The target is hydroxyacylglutathione hydrolase GloC from Bacteroidales.

Target sequence: MTNNLTLKTFTVNFIEENCYVLSDATREAVIVDCGAFFPEEQAAIRQYVEEQQLDVRHLLCTHGHFDHVFGVQFIHDTYGILPEMCVDEVDTYRHSGEQMRQFLHRDLPLSLPEPGTTFTEGDVITFGTHTLRIIATPGHTPGGVCFYCPEAGILLSGDSLFRREIGRCDLPGGSEPTLVKALKDKIVNALPADTTVYSGHGPATTVGEERQENYYLQ

Starting minibinder sequence: GVEARITVKQDSDDPEFQHLVQLLVRFLAYLIFTLNEEILREILGQIAERFGISIEPSFPGEEEVELLVEVPYSVYMRLRAFIDDALARVR

All structures and outcomes here are computed predictions, and none has been tested at the bench.

The first mutant makes the binder replacements R26W, I39N and R89S, and it ranks worse than the starting design, which remains the baseline. None of the original residues, one on each helix, holds a steady contact with the target, and the mutant cannot be placed with confidence. The contacts therefore leave the decline unexplained.

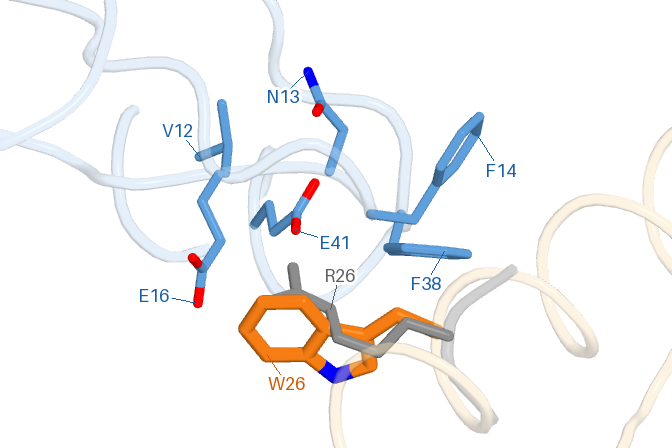
R26W, with the old side chain in gray, the new one in orange, and target residues including F14, F38 and E41 in blue. Throughout, dashed lines are the polar contacts of just the one model drawn; some don't hold up in repeat predictions, and the text doesn't count them.

With Y30F in helix 1, the modelled interface improves. The tyrosine has no stable partner, whereas the phenylalanine nestles among target F14, F37, F70 and L108. The binder also shifts, bringing its R26 against target F38 and its F27 against target F103. Only a hydroxyl has been removed, so this hydrophobic pocket probably disfavors a buried polar group. Y30F joins the baseline.

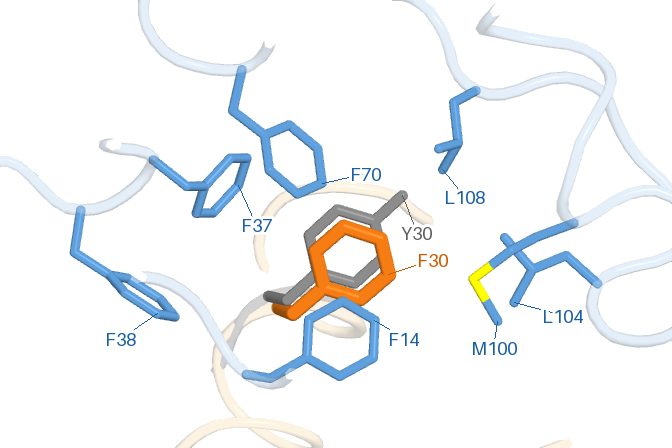
Y30F among target residues including F14, F37, F70 and L108.

A86V in helix 3 ranks about level with the baseline and is set aside. Valine reaches target F14, which alanine does not, while binder R91 trades its packing against target F162 for a hydrogen bond to the backbone of target I15. A new contact need not bring a net gain.

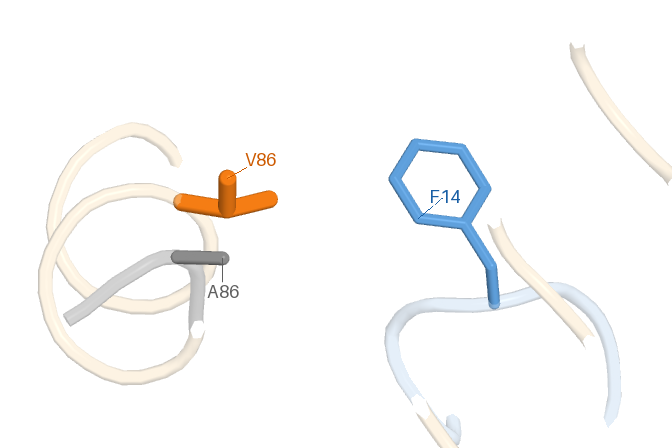
A86V beside target F14.

L87H, also in helix 3, leaves the ranking essentially unchanged. Histidine preserves the leucine's contact with target I15 and adds a hydrogen bond to the backbone of target F14. Binder R89 now meets target F103, and binder R91 hydrogen-bonds to the target at H201 and the I15 backbone. The cost of stripping water from polar groups may offset these additions, and the baseline stays as it is.

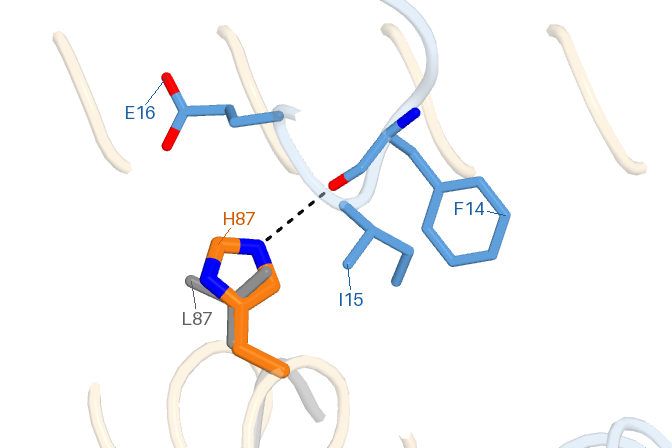
L87H with target F14, I15 and E16.

The combination of R26W, I39W and F82Y underperforms in silico and is dropped. In the baseline, binder R26 forms a salt bridge with target E41, hydrogen-bonds to the target N13 backbone and lies against target F14 and F38. The mutant docks differently, with its W26 against target F103, L104 and L110. Binder position 39 moves from target R106 to H140, R168 and L171, and position 82 leaves target F103 for a hydrogen bond to the target T11 backbone. The bulkier side chains may not fit the earlier arrangement.

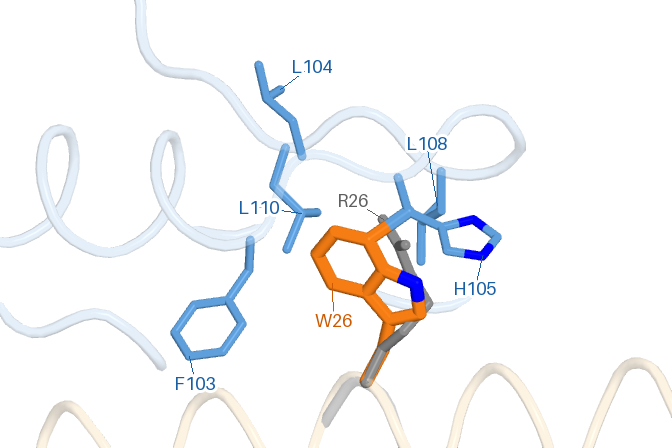
R26W near target F103, L104 and L110, with the old binder laid onto the new pose.

Q18M with P72Y ranks far worse and is discarded. Neither binder Q18 in helix 1 nor P72 in a loop touches the target consistently, yet the mutant has no reliable binding mode. Lost contacts cannot account for this, although removing a loop proline might disturb the binder's own fold.

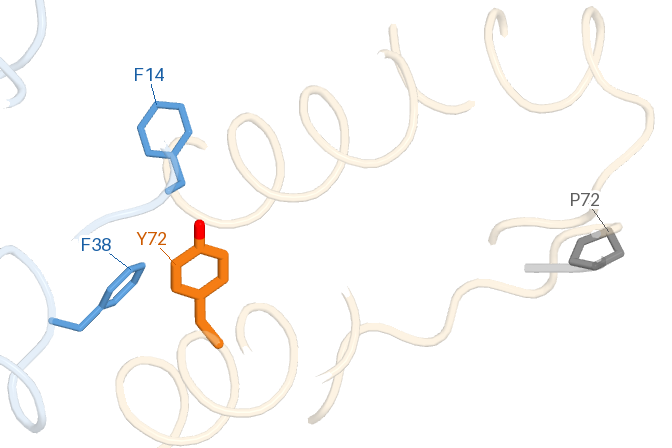
P72Y with target F14 and F38, the mutant laid onto the earlier design's pose.

H19T, A29W and L87I together give a far poorer predicted binder, and none is kept. In the baseline, binder H19 hydrogen-bonds to target E16, A29 sits against target F38, and L87 against target I15. The mutant's position on the target is uncertain. A tryptophan could plausibly clash where an alanine fits, but its effect cannot be separated from the others.

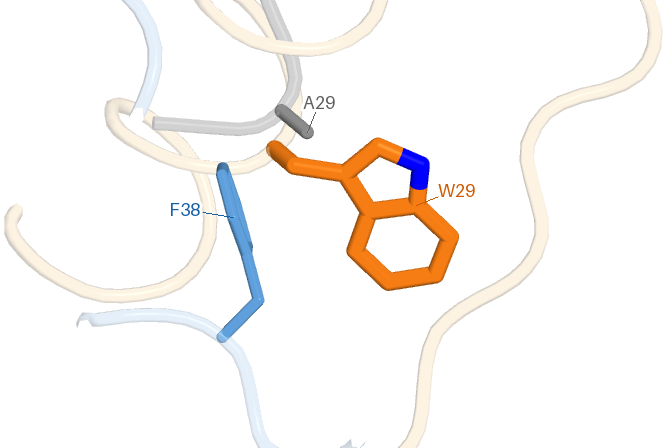
A29W next to target F38.

The mutant carrying T34V, I39D and A86V outperforms the baseline in silico. Binder V34 retains the threonine's contact with target P109 and adds target F37, as suits a methyl replacing a hydroxyl. Binder D39 still lies along target R106 but now pairs with its positive charge, and binder V86 touches target F14 and F103. Target R106 also gains packing from binder L35 and a salt bridge from binder E42, while binder R89 reaches target F103. A86V alone was neutral, which suggests that the gain needs at least one of the others. All three are carried forward.

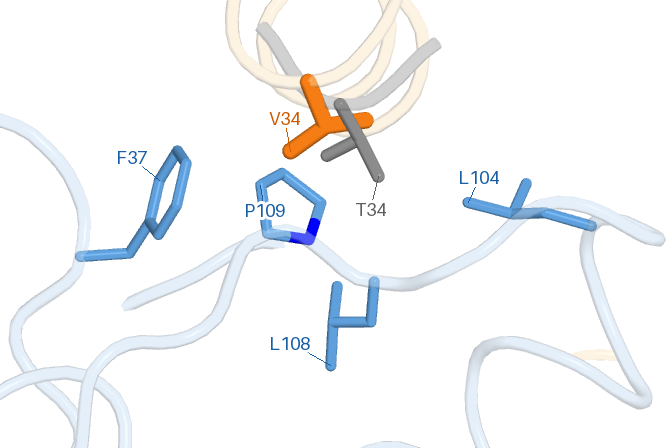
T34V with target F37, L104, L108 and P109.

Pairing R26N with L35W makes no appreciable difference to the ranking, so neither is adopted. Binder N26 stays on target F14 but lacks the salt bridge to target E41, while W35 extends from target R106 to P109. The binder shifts, gaining contacts through I47, R50 and D85 and losing packing through D39, V86 and R89. These changes appear to cancel.

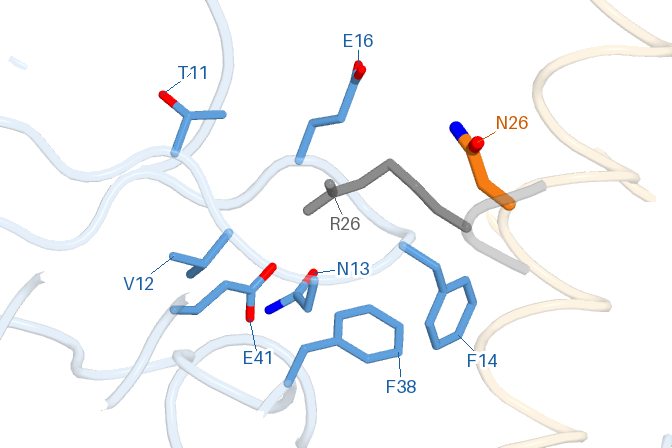
R26N near target residues including F14, F38 and E41.

F33Q combined with L87H is expected to enhance affinity, and both enter the baseline. Binder F33 spans target F37, F38 and P39, whereas glutamine keeps only F37. Binder H87 again hydrogen-bonds to the target F14 backbone, and it touches target E16 as well as I15. Since L87H was neutral in an earlier background, the benefit could come from Q33, from the histidine's new context, or from both.

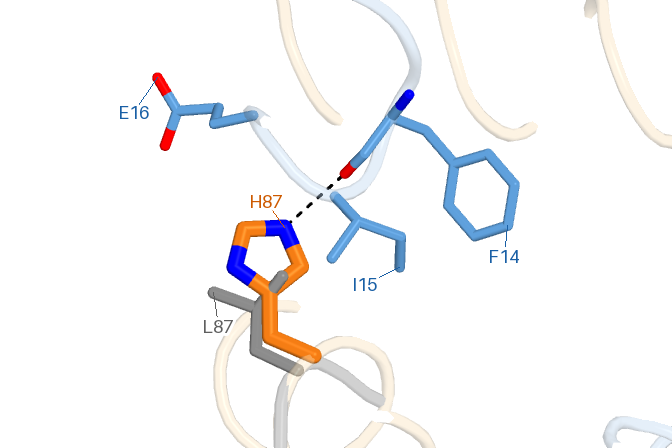
L87H alongside target F14, I15 and E16.

F51I in helix 2 ranks better and is retained. Neither side chain has a lasting contact with the target, so the interface offers no explanation. A change in the binder's internal packing is one possibility.

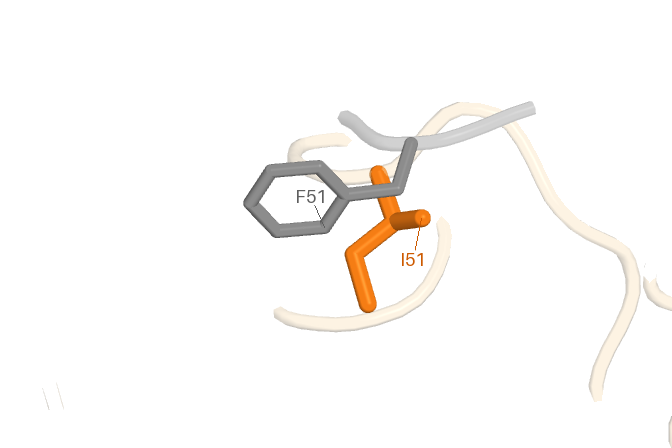
F51I, with no target residue close enough to be drawn.

With F27R, N36S and R89D, the modelled interface deteriorates sharply, and the baseline stands. Binder F27 normally rests on target F14, M100 and F103, and R89 on target M100 and F103, while binder N36 has no regular partner. No convincing complex emerges for the mutant. Putting charge close to this nonpolar patch is a likely cause, though no single replacement can be blamed.

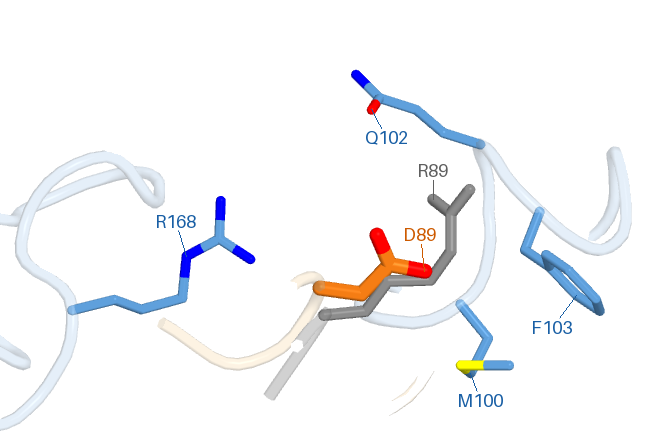
R89D with target M100, Q102, F103 and R168, the mutant laid onto the earlier design's pose.

F30Y, L35Q and R50V together underperform by a wide margin in silico and are rejected. The mutant finds no dependable placement. It restores the hydroxyl at binder position 30 and removes the leucine that leans on target R106, while the replaced R50 only grazes target F103. The earlier Y30F result makes the hydroxyl a reasonable suspect, but the other replacements may contribute.

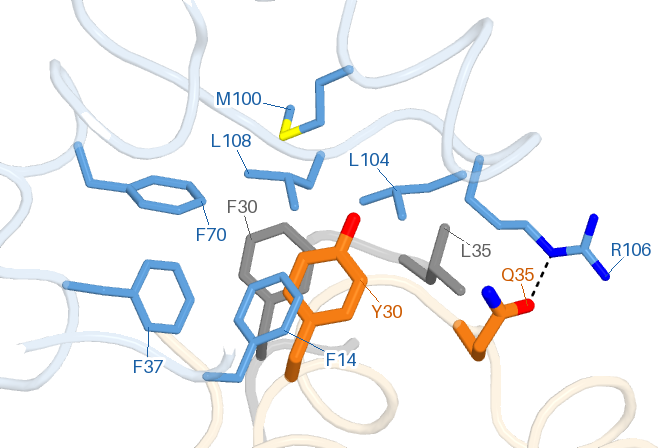
F30Y and L35Q with target residues including F14, F37, F70 and R106.

H19K, F30M and Q33Y are jointly expected to reduce affinity and are not taken up. Binder K19 turns the hydrogen bond with target E16 into a salt bridge, and Y33 touches target F37 as glutamine does. Binder M30 holds on to target F14, F37 and L108 but loses F70. A flexible methionine may fill this aromatic pocket less well than a ring.

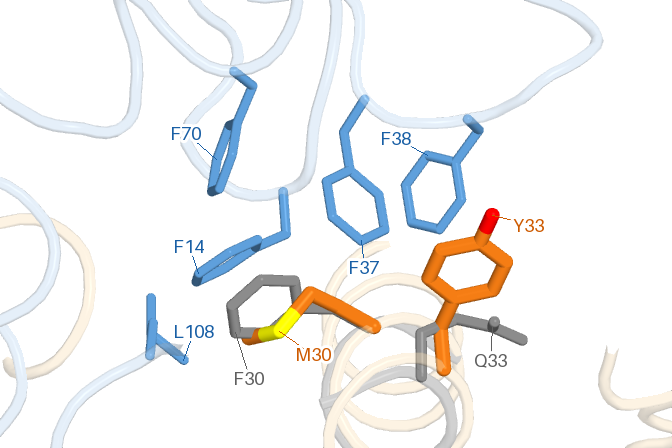
F30M and Q33Y with target F14, F37, F38, F70 and L108.

I43V in helix 2 performs on a par with the baseline in silico, and isoleucine stays. The isoleucine presses against target L104, whereas the shorter valine only brushes target L104 and R106. This contact seems to tolerate some loosening.

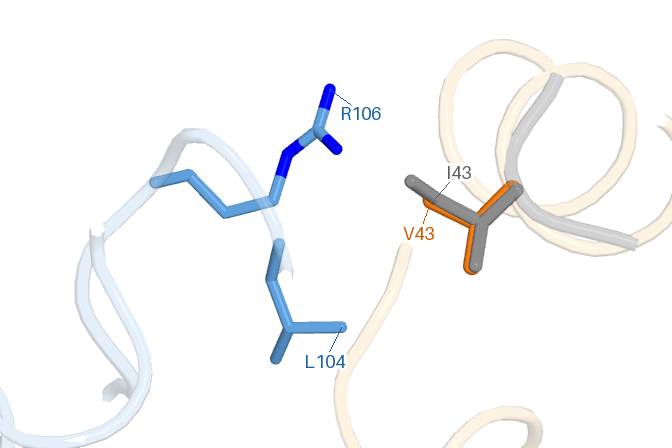
I43V near target L104 and R106.

L23F in helix 1 is a poorer predicted binder and is left out. Leucine lies against target E16, but phenylalanine contacts target F14 instead. Binder H19 loses its hydrogen bond to target E16, and binder R26 gives up target F38 and E41 to pair with E16. The larger ring apparently disrupts the neighboring polar network.

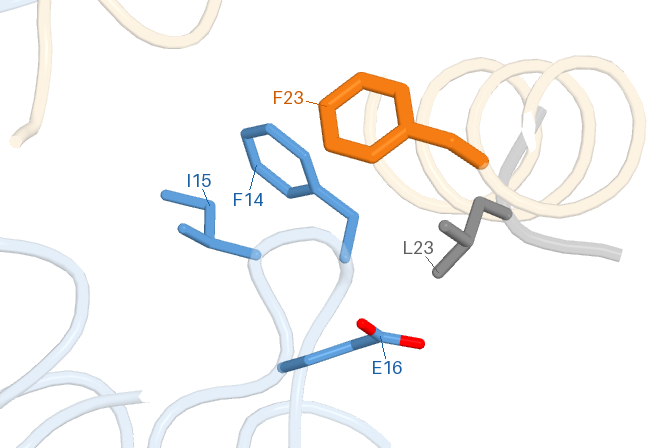
L23F with target F14, I15 and E16.

The best design overall is the baseline reached with F51I, carrying Y30F, F33Q, T34V, I39D, F51I, A86V and L87H. It ranks far better than the start, and its interface is predicted with confidence.

Final sequence: GVEARITVKQDSDDPEFQHLVQLLVRFLAFLIQVLNEEDLREILGQIAERIGISIEPSFPGEEEVELLVEVPYSVYMRLRAFIDDVHARVR

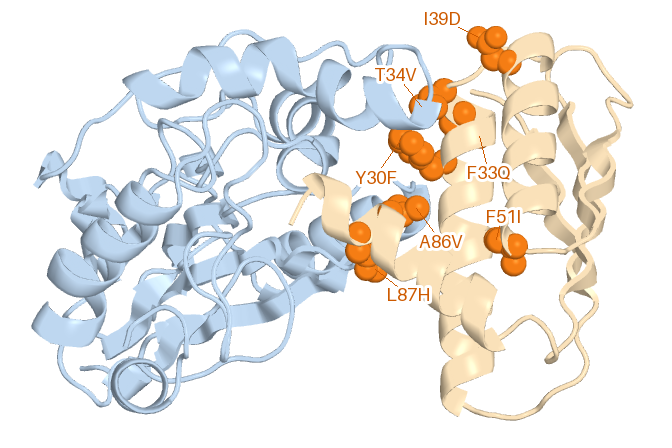
The final complex, with the target in pale blue, the binder in pale orange and side chains that differ from the start as orange spheres.

Against this target, the predictions favor a hydrophobic center on binder helix 1. Position 30 does best as phenylalanine, in the pocket formed by target F14, F37, F70 and L108, with nonpolar F27, L31 and V34 around it and a small A29 against target F38. From helix 3, binder F82, V86 and R89 cover target F103, and V90 meets target I15, F66 and D67.

Around this center, the favored side chains complement the target's polar groups: binder R26 pairs with target E40 and E41, D39 with target R106, H19 with target E16, and H87 with the target F14 backbone. The binder's C-terminal residues add hydrogen bonds to target H65, R168 and H201. Away from the interface, isoleucine is preferred to phenylalanine at binder position 51.

The clearest things to avoid in the binder are tyrosine at 30 and phenylalanine at 23. Tryptophan at 26 or 29, arginine at 27, aspartate at 89 and replacing P72 also look unfavorable in the predictions, though each appears only in combination with other changes.